# Nanobody substitutions against a Bacillota 3D domain-containing protein

The target is a 3D domain-containing protein from Bacillota, possibly a single domain of it: MGTFKITYYWPGEDQYGHATSTGAYATEGTTIAVDPTVIPYGTEVVIDGHTYVAQDCGGAVKGNVIDIFVESPHMDAYFAEVYMKEE

Starting nanobody, numbered sequentially along the chain: QVQLVESGGGSVQAGGSLRLSCAASGSNFIIDPMGWYRQAPGKQRELVAAINSRGSAGYADFVKGRFTISRDNAKNTVYLQMNSLKPEDTAVYYCKAVAVSVVNLNELGEYWGQGTQVTVSS

All structures and binding outcomes here are computed predictions, not measurements.

Mutant 1. With p.Tyr59Leu, p.Val98Ser and p.Asn106Gly, predicted binding to the target drops sharply. The original side chains make only glancing contacts: Tyr59 with target Glu13 and Pro73, Val98 with target Thr7, Met75 and Ala77, and Asn106 with target Lys5 and Phe79. The mutant cannot be placed reliably on the target, and those light contacts do not explain so large a loss. The starting design is kept.

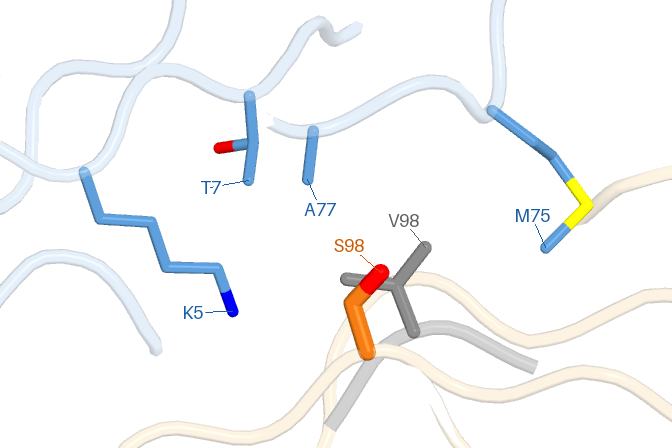
The site of p.Val98Ser near target Thr7, Met75 and Ala77, with the old side chain in gray, the new one in orange and target residues in blue. Here and below, any dashes link polar atoms that lie close in one sampled model; the text counts only contacts that most of the models share.

Mutant 2. The changes are p.Ile30Leu, p.Ala50Arg, p.Ser56Asp and p.Asn106Tyr, and the computed verdict is strongly destabilizing for binding. Binder Ala50 originally sits against target Trp10, Pro73 and Met75, while binder Ser56 hydrogen-bonds to target Trp10 and Gly12. No dependable bound structure emerges afterward. Arginine may be too large for the space around alanine, though any of the four substitutions could contribute.

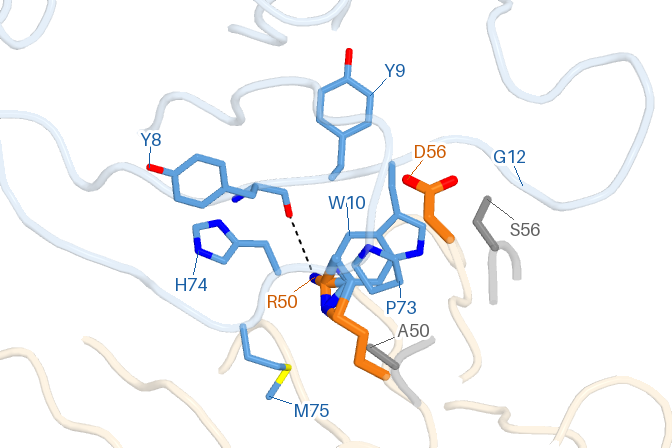
The sites of p.Ala50Arg and p.Ser56Asp, with target Trp10, Gly12, Pro73 and Met75.

Mutant 3. For p.Asn28Ile, p.Pro33Ala and p.Glu110His, the predicted outcome is essentially no change in affinity. Binder His110 keeps the hydrogen bond to the backbone of target Ala77 and removes a negative charge beside target Asp76. Binder Ala33, however, gives up proline's packing against target Trp10 and Met75, so the effects may cancel. Binder position 28 makes no lasting contact either way. The starting design stays.

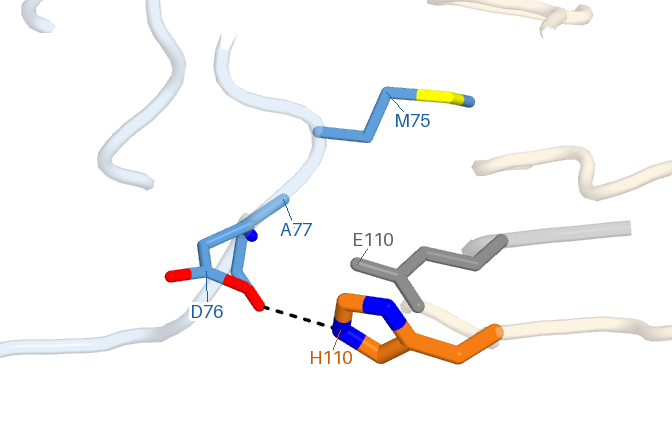
The site of p.Glu110His, with target Met75, Asp76 and Ala77.

Mutant 4. As for p.Ala99Gly, modelled binding is about the same. Neither residue at this CDR3 position holds a steady contact with the target, so the missing methyl group probably costs little. The substitution is not carried forward.

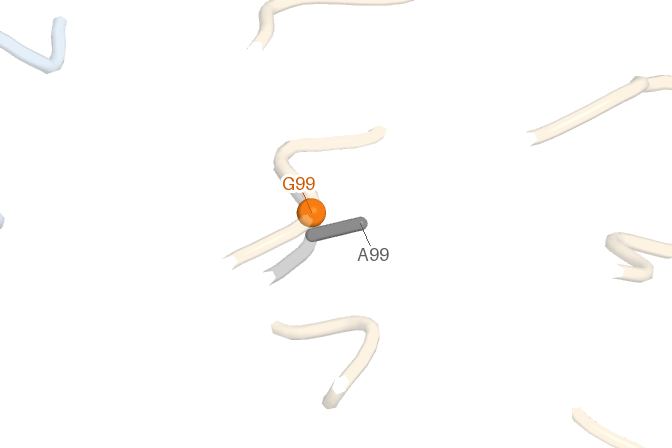
The site of p.Ala99Gly, with no target residue near enough to draw.

Mutant 5. The binder is changed by p.Ile31Thr, p.Ser56Arg, p.Val100Ile and p.Ser101Tyr, and what follows is an enhancement of predicted binding. In CDR2, Arg56 keeps the backbone hydrogen bond to target Trp10, lies against target Pro11, Asp14 and Gly17, and forms a salt bridge with that aspartate. Its length and positive charge suit this acidic loop. In CDR3, Ile100 rests on target Thr7 and Ala60, and the backbones of binder Ala99, Ile100 and Leu108 gain hydrogen bonds to target Lys5. Binder Thr31 and Tyr101 only brush target Ala60. The salt bridge is a plausible contributor, but no substitution is isolated here. All four enter the best design so far.

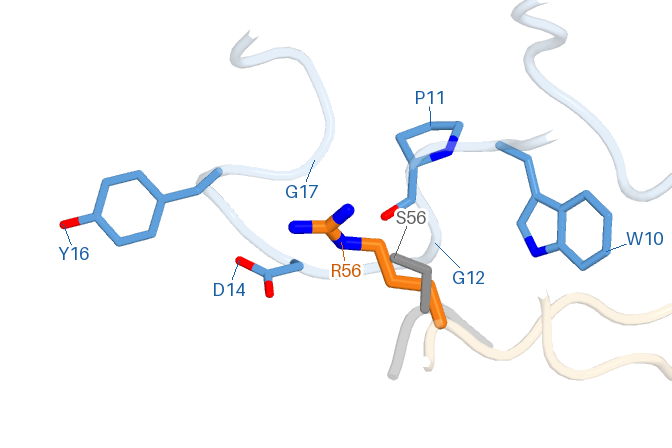
The site of p.Ser56Arg, with target Trp10, Pro11, Asp14 and Gly17.

Mutant 6. With p.Tyr59Met, p.Leu105Met and p.Leu108Trp, binding drops, per the model. Binder Leu108 lies across target Ala77, Tyr78 and Phe79 and makes a backbone hydrogen bond to target Lys5. Tryptophan touches Lys5 and Phe79 but loses the bond and the other packing, which suggests that its broad ring fits poorly. Binder Met105 gains contact with target Thr3 and Phe79, yet the set is not kept.

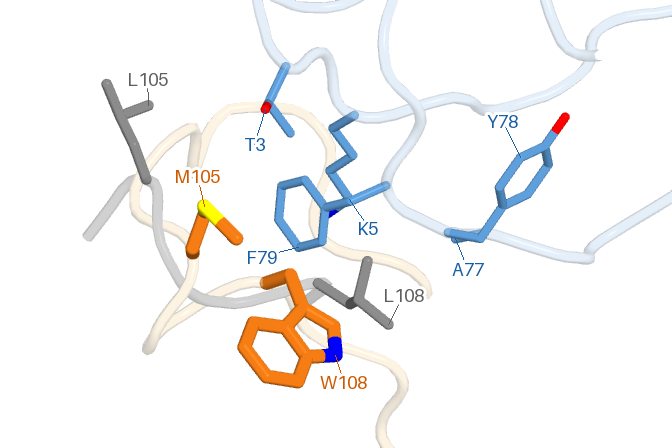
The sites of p.Leu108Trp and p.Leu105Met, with target Thr3, Lys5, Ala77, Tyr78 and Phe79.

Mutant 7. For the reversion p.Ile100Val, the prediction is little change in affinity. Valine makes the same backbone hydrogen bond to target Lys5 and the same contacts with target Thr7 and Ala60. Either branched hydrophobic residue appears to serve, so the gain in mutant 5 probably comes from its other substitutions. The binder retains Ile100.

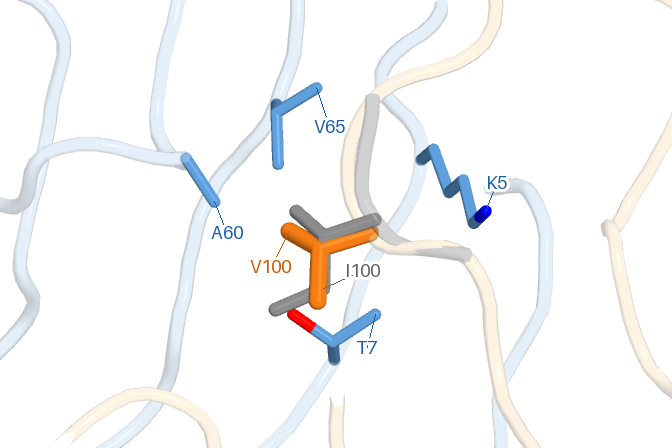
The site of p.Ile100Val, with target Lys5, Thr7, Ala60 and Val65.

Mutant 8. In the case of p.Pro33Ala alone, predicted binding suffers. Alanine settles against target Met75, which proline only grazes in the best design so far, but binder framework residues Tyr37 and Leu47 lose their hold on that methionine. Binder Asp32 and Glu110 also come near the like charges of target Asp67 and Asp76, respectively. The change may shift how the whole nanobody sits, and proline stays.

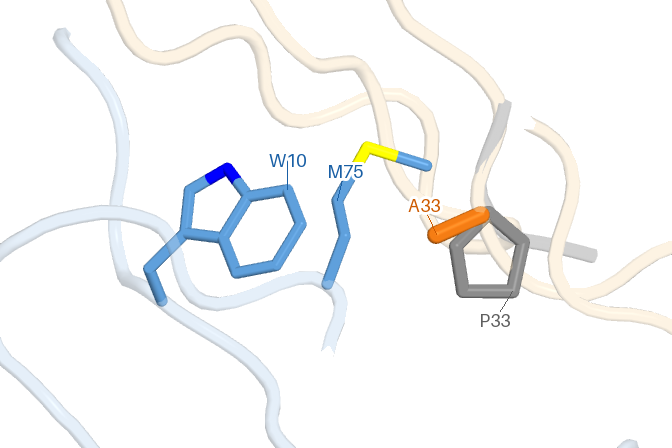
The site of p.Pro33Ala, with target Trp10 and Met75.

Mutant 9. The binder receives p.Ala57Asn, p.Gly58His, p.Ala97Ile and p.Glu110Leu, and the expected result is impaired binding. New contacts do form: binder Asn57 makes a backbone hydrogen bond with target Glu13, and binder His58 leans on target Pro73. However, binder Leu110 lacks glutamate's hydrogen bond to target Ala77, binder Leu47 and Ala50 leave target Met75, and binder Arg56 loses its bond to target Trp10. These losses seem to outweigh the additions.

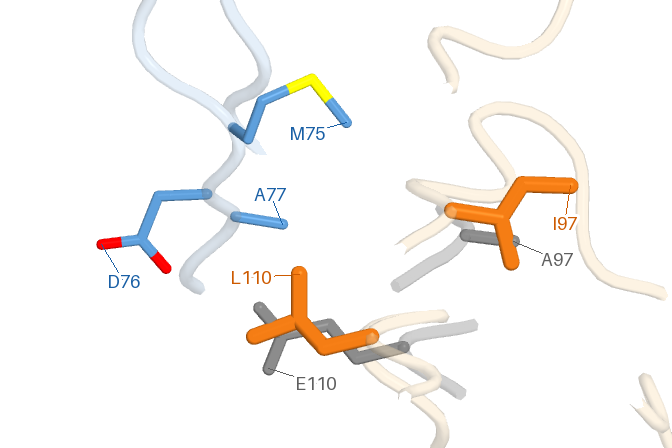
The sites of p.Glu110Leu and p.Ala97Ile, with target Met75, Asp76 and Ala77.

Mutant 10. With p.Ile51Phe, p.Gly58His and p.Leu108Lys, modelled binding falls steeply. Binder Lys108 keeps the backbone bond to target Lys5 but no longer covers target Tyr78 and Phe79, aromatic residues likely better matched by leucine. As in mutant 9, binder Leu47 and Ala50 part from target Met75, and the bond from binder Arg56 to target Trp10 disappears. Both mutants carry His58, hinting that bulk there displaces CDR2.

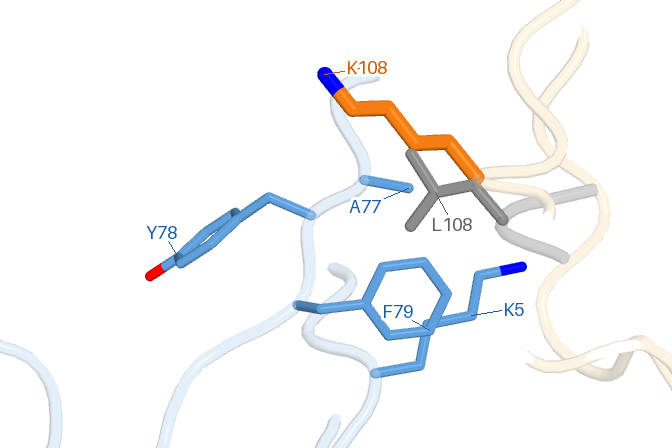
The site of p.Leu108Lys, with target Lys5, Ala77, Tyr78 and Phe79.

Mutant 11. The change is p.Ser53Pro, and the computed verdict is destabilizing for binding. Serine's faint contact with target Asp67 disappears, and binder Glu110 comes close to the like charge of target Asp76. The local contacts explain little. Proline restricts the backbone and lacks an amide hydrogen, so it may distort CDR2.

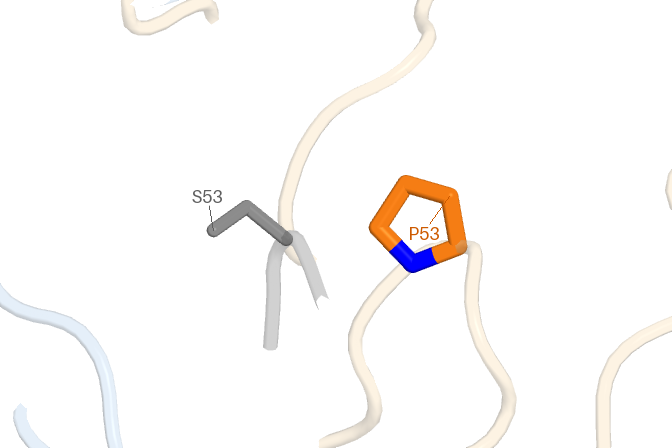
The site of p.Ser53Pro, with the old binder laid onto the new pose and no target residue near enough to draw.

Mutant 12. For p.Arg54Ile, p.Gly58Arg, p.Tyr59Arg and p.Asn106Asp, the predicted outcome is a loss of affinity. Binder Arg58 reaches target Trp10, Gly12, Glu71 and Pro73, and binder Arg59 forms a salt bridge with target Glu13. Meanwhile, binder Ile54 loses arginine's packing against target Tyr9 and its hydrogen bond to the backbone of target Cys57, and binder Arg56 loses its salt bridge to target Asp14. The new arginines apparently cannot make up for the established contacts.

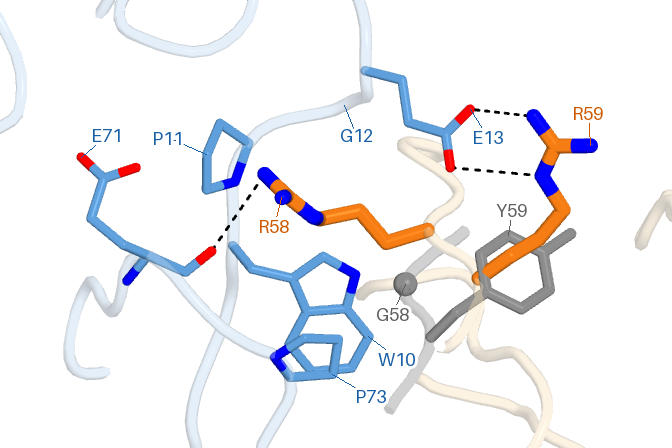
The sites of p.Gly58Arg and p.Tyr59Arg, with target Trp10, Gly12, Glu13, Glu71 and Pro73.

Mutant 13. As for p.Pro33Asp, p.Gly35Glu, p.Ile100Lys and p.Leu105Arg, predicted binding suffers badly, and no trustworthy complex is obtained. Beforehand, binder Pro33 and Gly35 skim target Met75, binder Ile100 rests on target Thr7 and Ala60, and binder Leu105 brushes target Phe79. Adding so much charge along a largely nonpolar surface may be costly, but the loss cannot be assigned to one substitution.

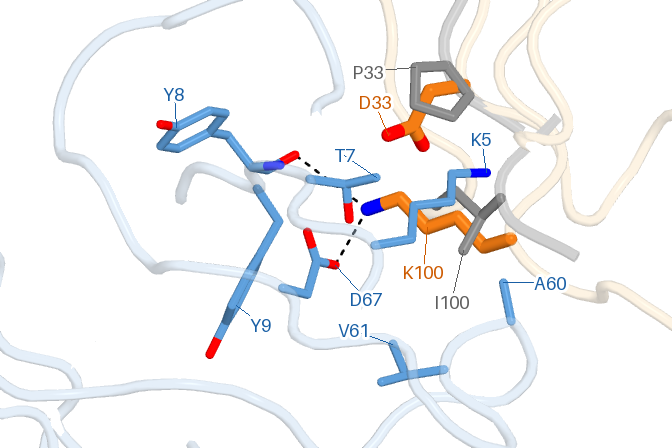
The sites of p.Ile100Lys and p.Pro33Asp, with target Lys5, Thr7, Tyr8, Ala60 and Asp67.

Mutant 14. The binder is changed by p.Asn106Asp, with no net effect expected on binding. Both side chains only graze target Phe79, and binder Arg56 loses contact with target Gly17 at little apparent cost. This substitution is therefore unlikely to account for mutant 12 by itself. Asparagine stays.

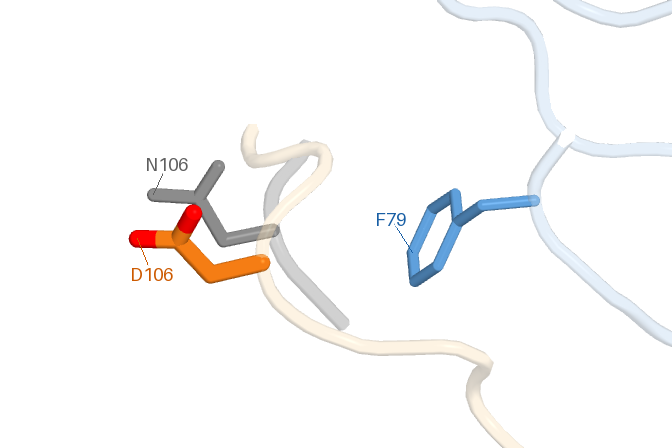
The site of p.Asn106Asp, with target Phe79.

Mutant 15. With p.Asn52Arg, p.Gly58Ser, p.Lys96Asn and p.Val98Thr, binding drops greatly, per the model. Binder Asn52 both lies against target Trp10 and hydrogen-bonds to its backbone, and binder Lys96 does the same with target Met75. Such contacts depend on side-chain length, so a longer residue at 52 and a shorter one at 96 could break them. The mutant's placement is too uncertain to confirm this.

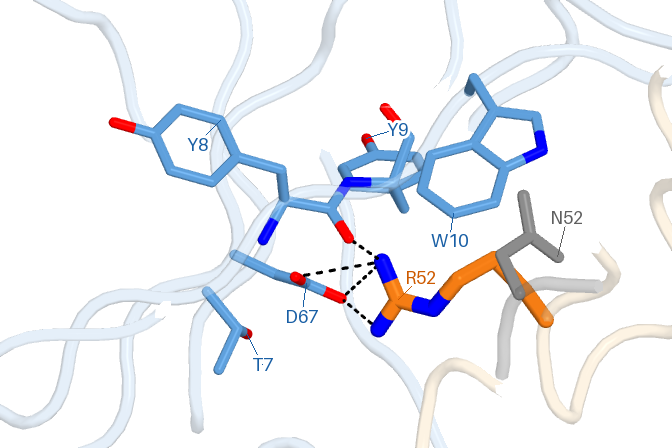
The site of p.Asn52Arg, with target Tyr8, Tyr9, Trp10 and Asp67.

Mutant 16. The changes are p.Gly35Arg, p.Gly58Pro and p.Tyr101Leu, and the predicted verdict is strongly destabilizing for binding. Binder Gly35 lies just beside target Met75, and binder Gly58 beside target Trp10 and Pro73. These glycines may leave room for the target to approach, which arginine or a rigid proline could prevent. There is no reliable bound structure against which to check this.

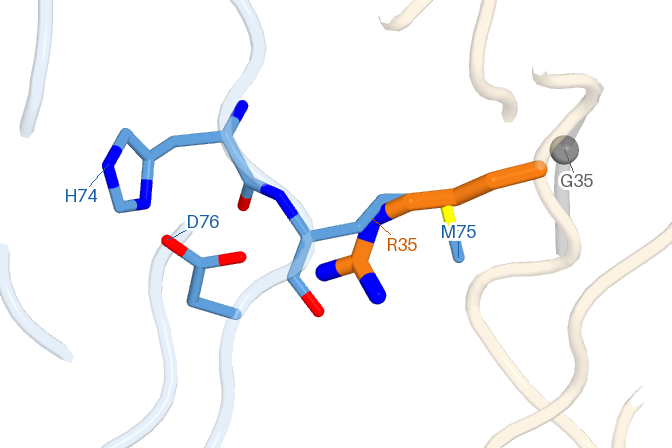
The site of p.Gly35Arg, with the mutant laid onto the earlier design's pose beside target His74, Met75 and Asp76.

Mutant 17. For p.Pro33Asp alone, the predicted outcome is a gain of affinity. Where proline grazes only target Met75, aspartate also lightly touches target Tyr8 and Trp10. These slight contacts do not explain the gain, but the contrast with alanine in mutant 8 suggests that removing proline is not enough. The same substitution is part of mutant 13, showing that an unfavorable set can hide a useful change. Asp33 joins the best design so far.

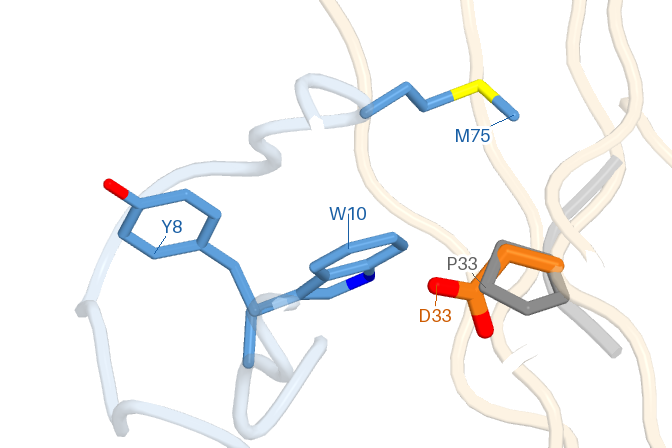
The site of p.Pro33Asp, with target Tyr8, Trp10 and Met75.

Mutant 18. In the case of p.Ser53Thr, p.Ala99Gly and p.Leu105Pro, modelled binding improves. Binder Thr53 just reaches target Ala60, and binder Gly99 keeps the backbone bond to target Lys5. Binder Pro105 trades leucine's contact with target Asn64 for a light touch on target Phe79. Nearby, binder Ile100 and Leu108 pick up packing against target Thr7 and Lys5, respectively, so CDR3 may sit more snugly. Although p.Ala99Gly is neutral in mutant 4, that is a different background, and the credit here cannot be divided. All three are carried forward.

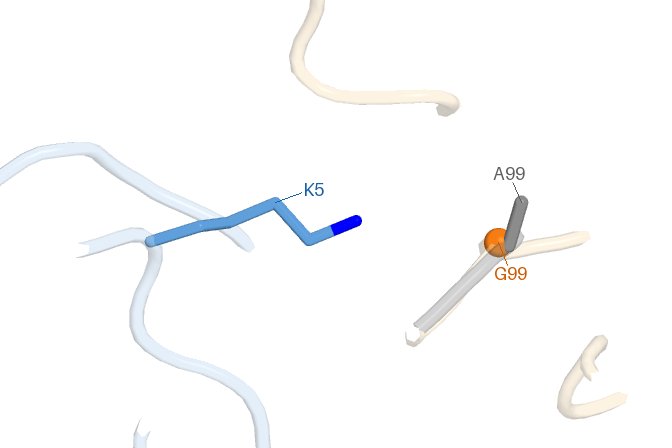
The site of p.Ala99Gly, with target Lys5.

Mutant 19. The binder is changed by p.Thr31Gly, p.Arg54Ser, p.Gly99Leu and p.Tyr101Leu, and what follows is a severe impairment of predicted binding. In the best design so far, Arg54 lies against target Tyr9, hydrogen-bonds to the backbone of target Cys57 and forms a salt bridge with target Asp67. Short, uncharged serine does none of this. Binder Gly31 also loosens its contact with target Ala60, which binder Leu101 now meets. Losing the arginine is a likely cause, consistent with mutant 12, though it is never tested alone.

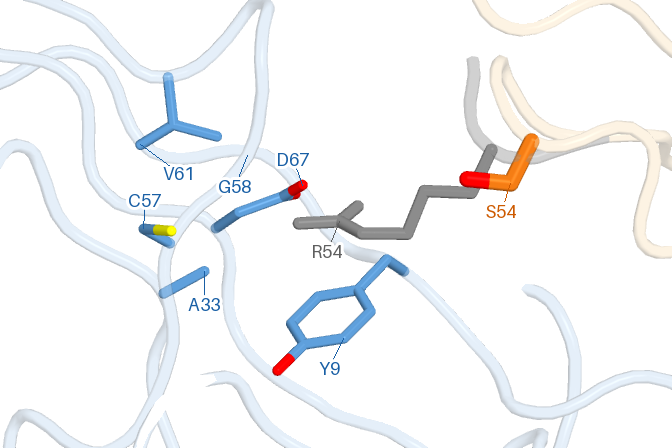
The site of p.Arg54Ser, with target Tyr9, Cys57 and Asp67.

The best design overall is mutant 18, which is predicted to bind far better than the starting nanobody and has a confidently modelled interface. It carries p.Ile31Thr, p.Pro33Asp, p.Ser53Thr, p.Ser56Arg, p.Ala99Gly, p.Val100Ile, p.Ser101Tyr and p.Leu105Pro.

Final sequence: QVQLVESGGGSVQAGGSLRLSCAASGSNFITDDMGWYRQAPGKQRELVAAINTRGRAGYADFVKGRFTISRDNAKNTVYLQMNSLKPEDTAVYYCKAVGIYVVNPNELGEYWGQGTQVTVSS

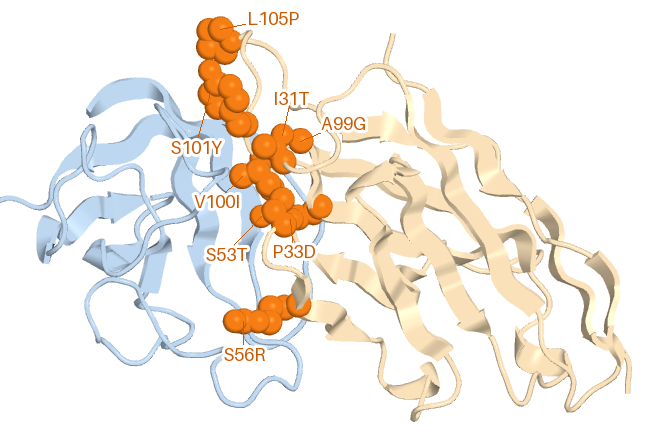
The whole final complex, with the target in pale blue, the binder in pale orange and the side chains that differ from the start as orange spheres.

The predictions favor a binder that fits closely around target Trp10 and Met75. On the binder, that means a small Ala50 touching both, Asn52 and Lys96 bonding to their respective backbones, and hydrophobic Tyr37, Leu47 and Val98 around the methionine. They also favor long, positive side chains at binder positions 54 and 56, where arginines pair with target Asp67 and Asp14. Aspartate at binder position 33 is the only substitution predicted to help on its own.

In CDR3, the favored design uses the backbones of positions 99, 100 and 108 to hydrogen-bond with target Lys5. Isoleucine or valine at 100 covers target Thr7 and Ala60, leucine at 108 spans target Ala77 to Phe79, and a polar side chain at 110 bonds to the backbone of target Ala77.

The predictions argue directly against alanine at binder position 33 and proline at 53. Less firmly, because the evidence comes from combined substitutions, they argue against enlarging binder Gly35, Ala50, Asn52 or Gly58, and against replacing binder Arg54, Tyr59, Lys96 or Leu108.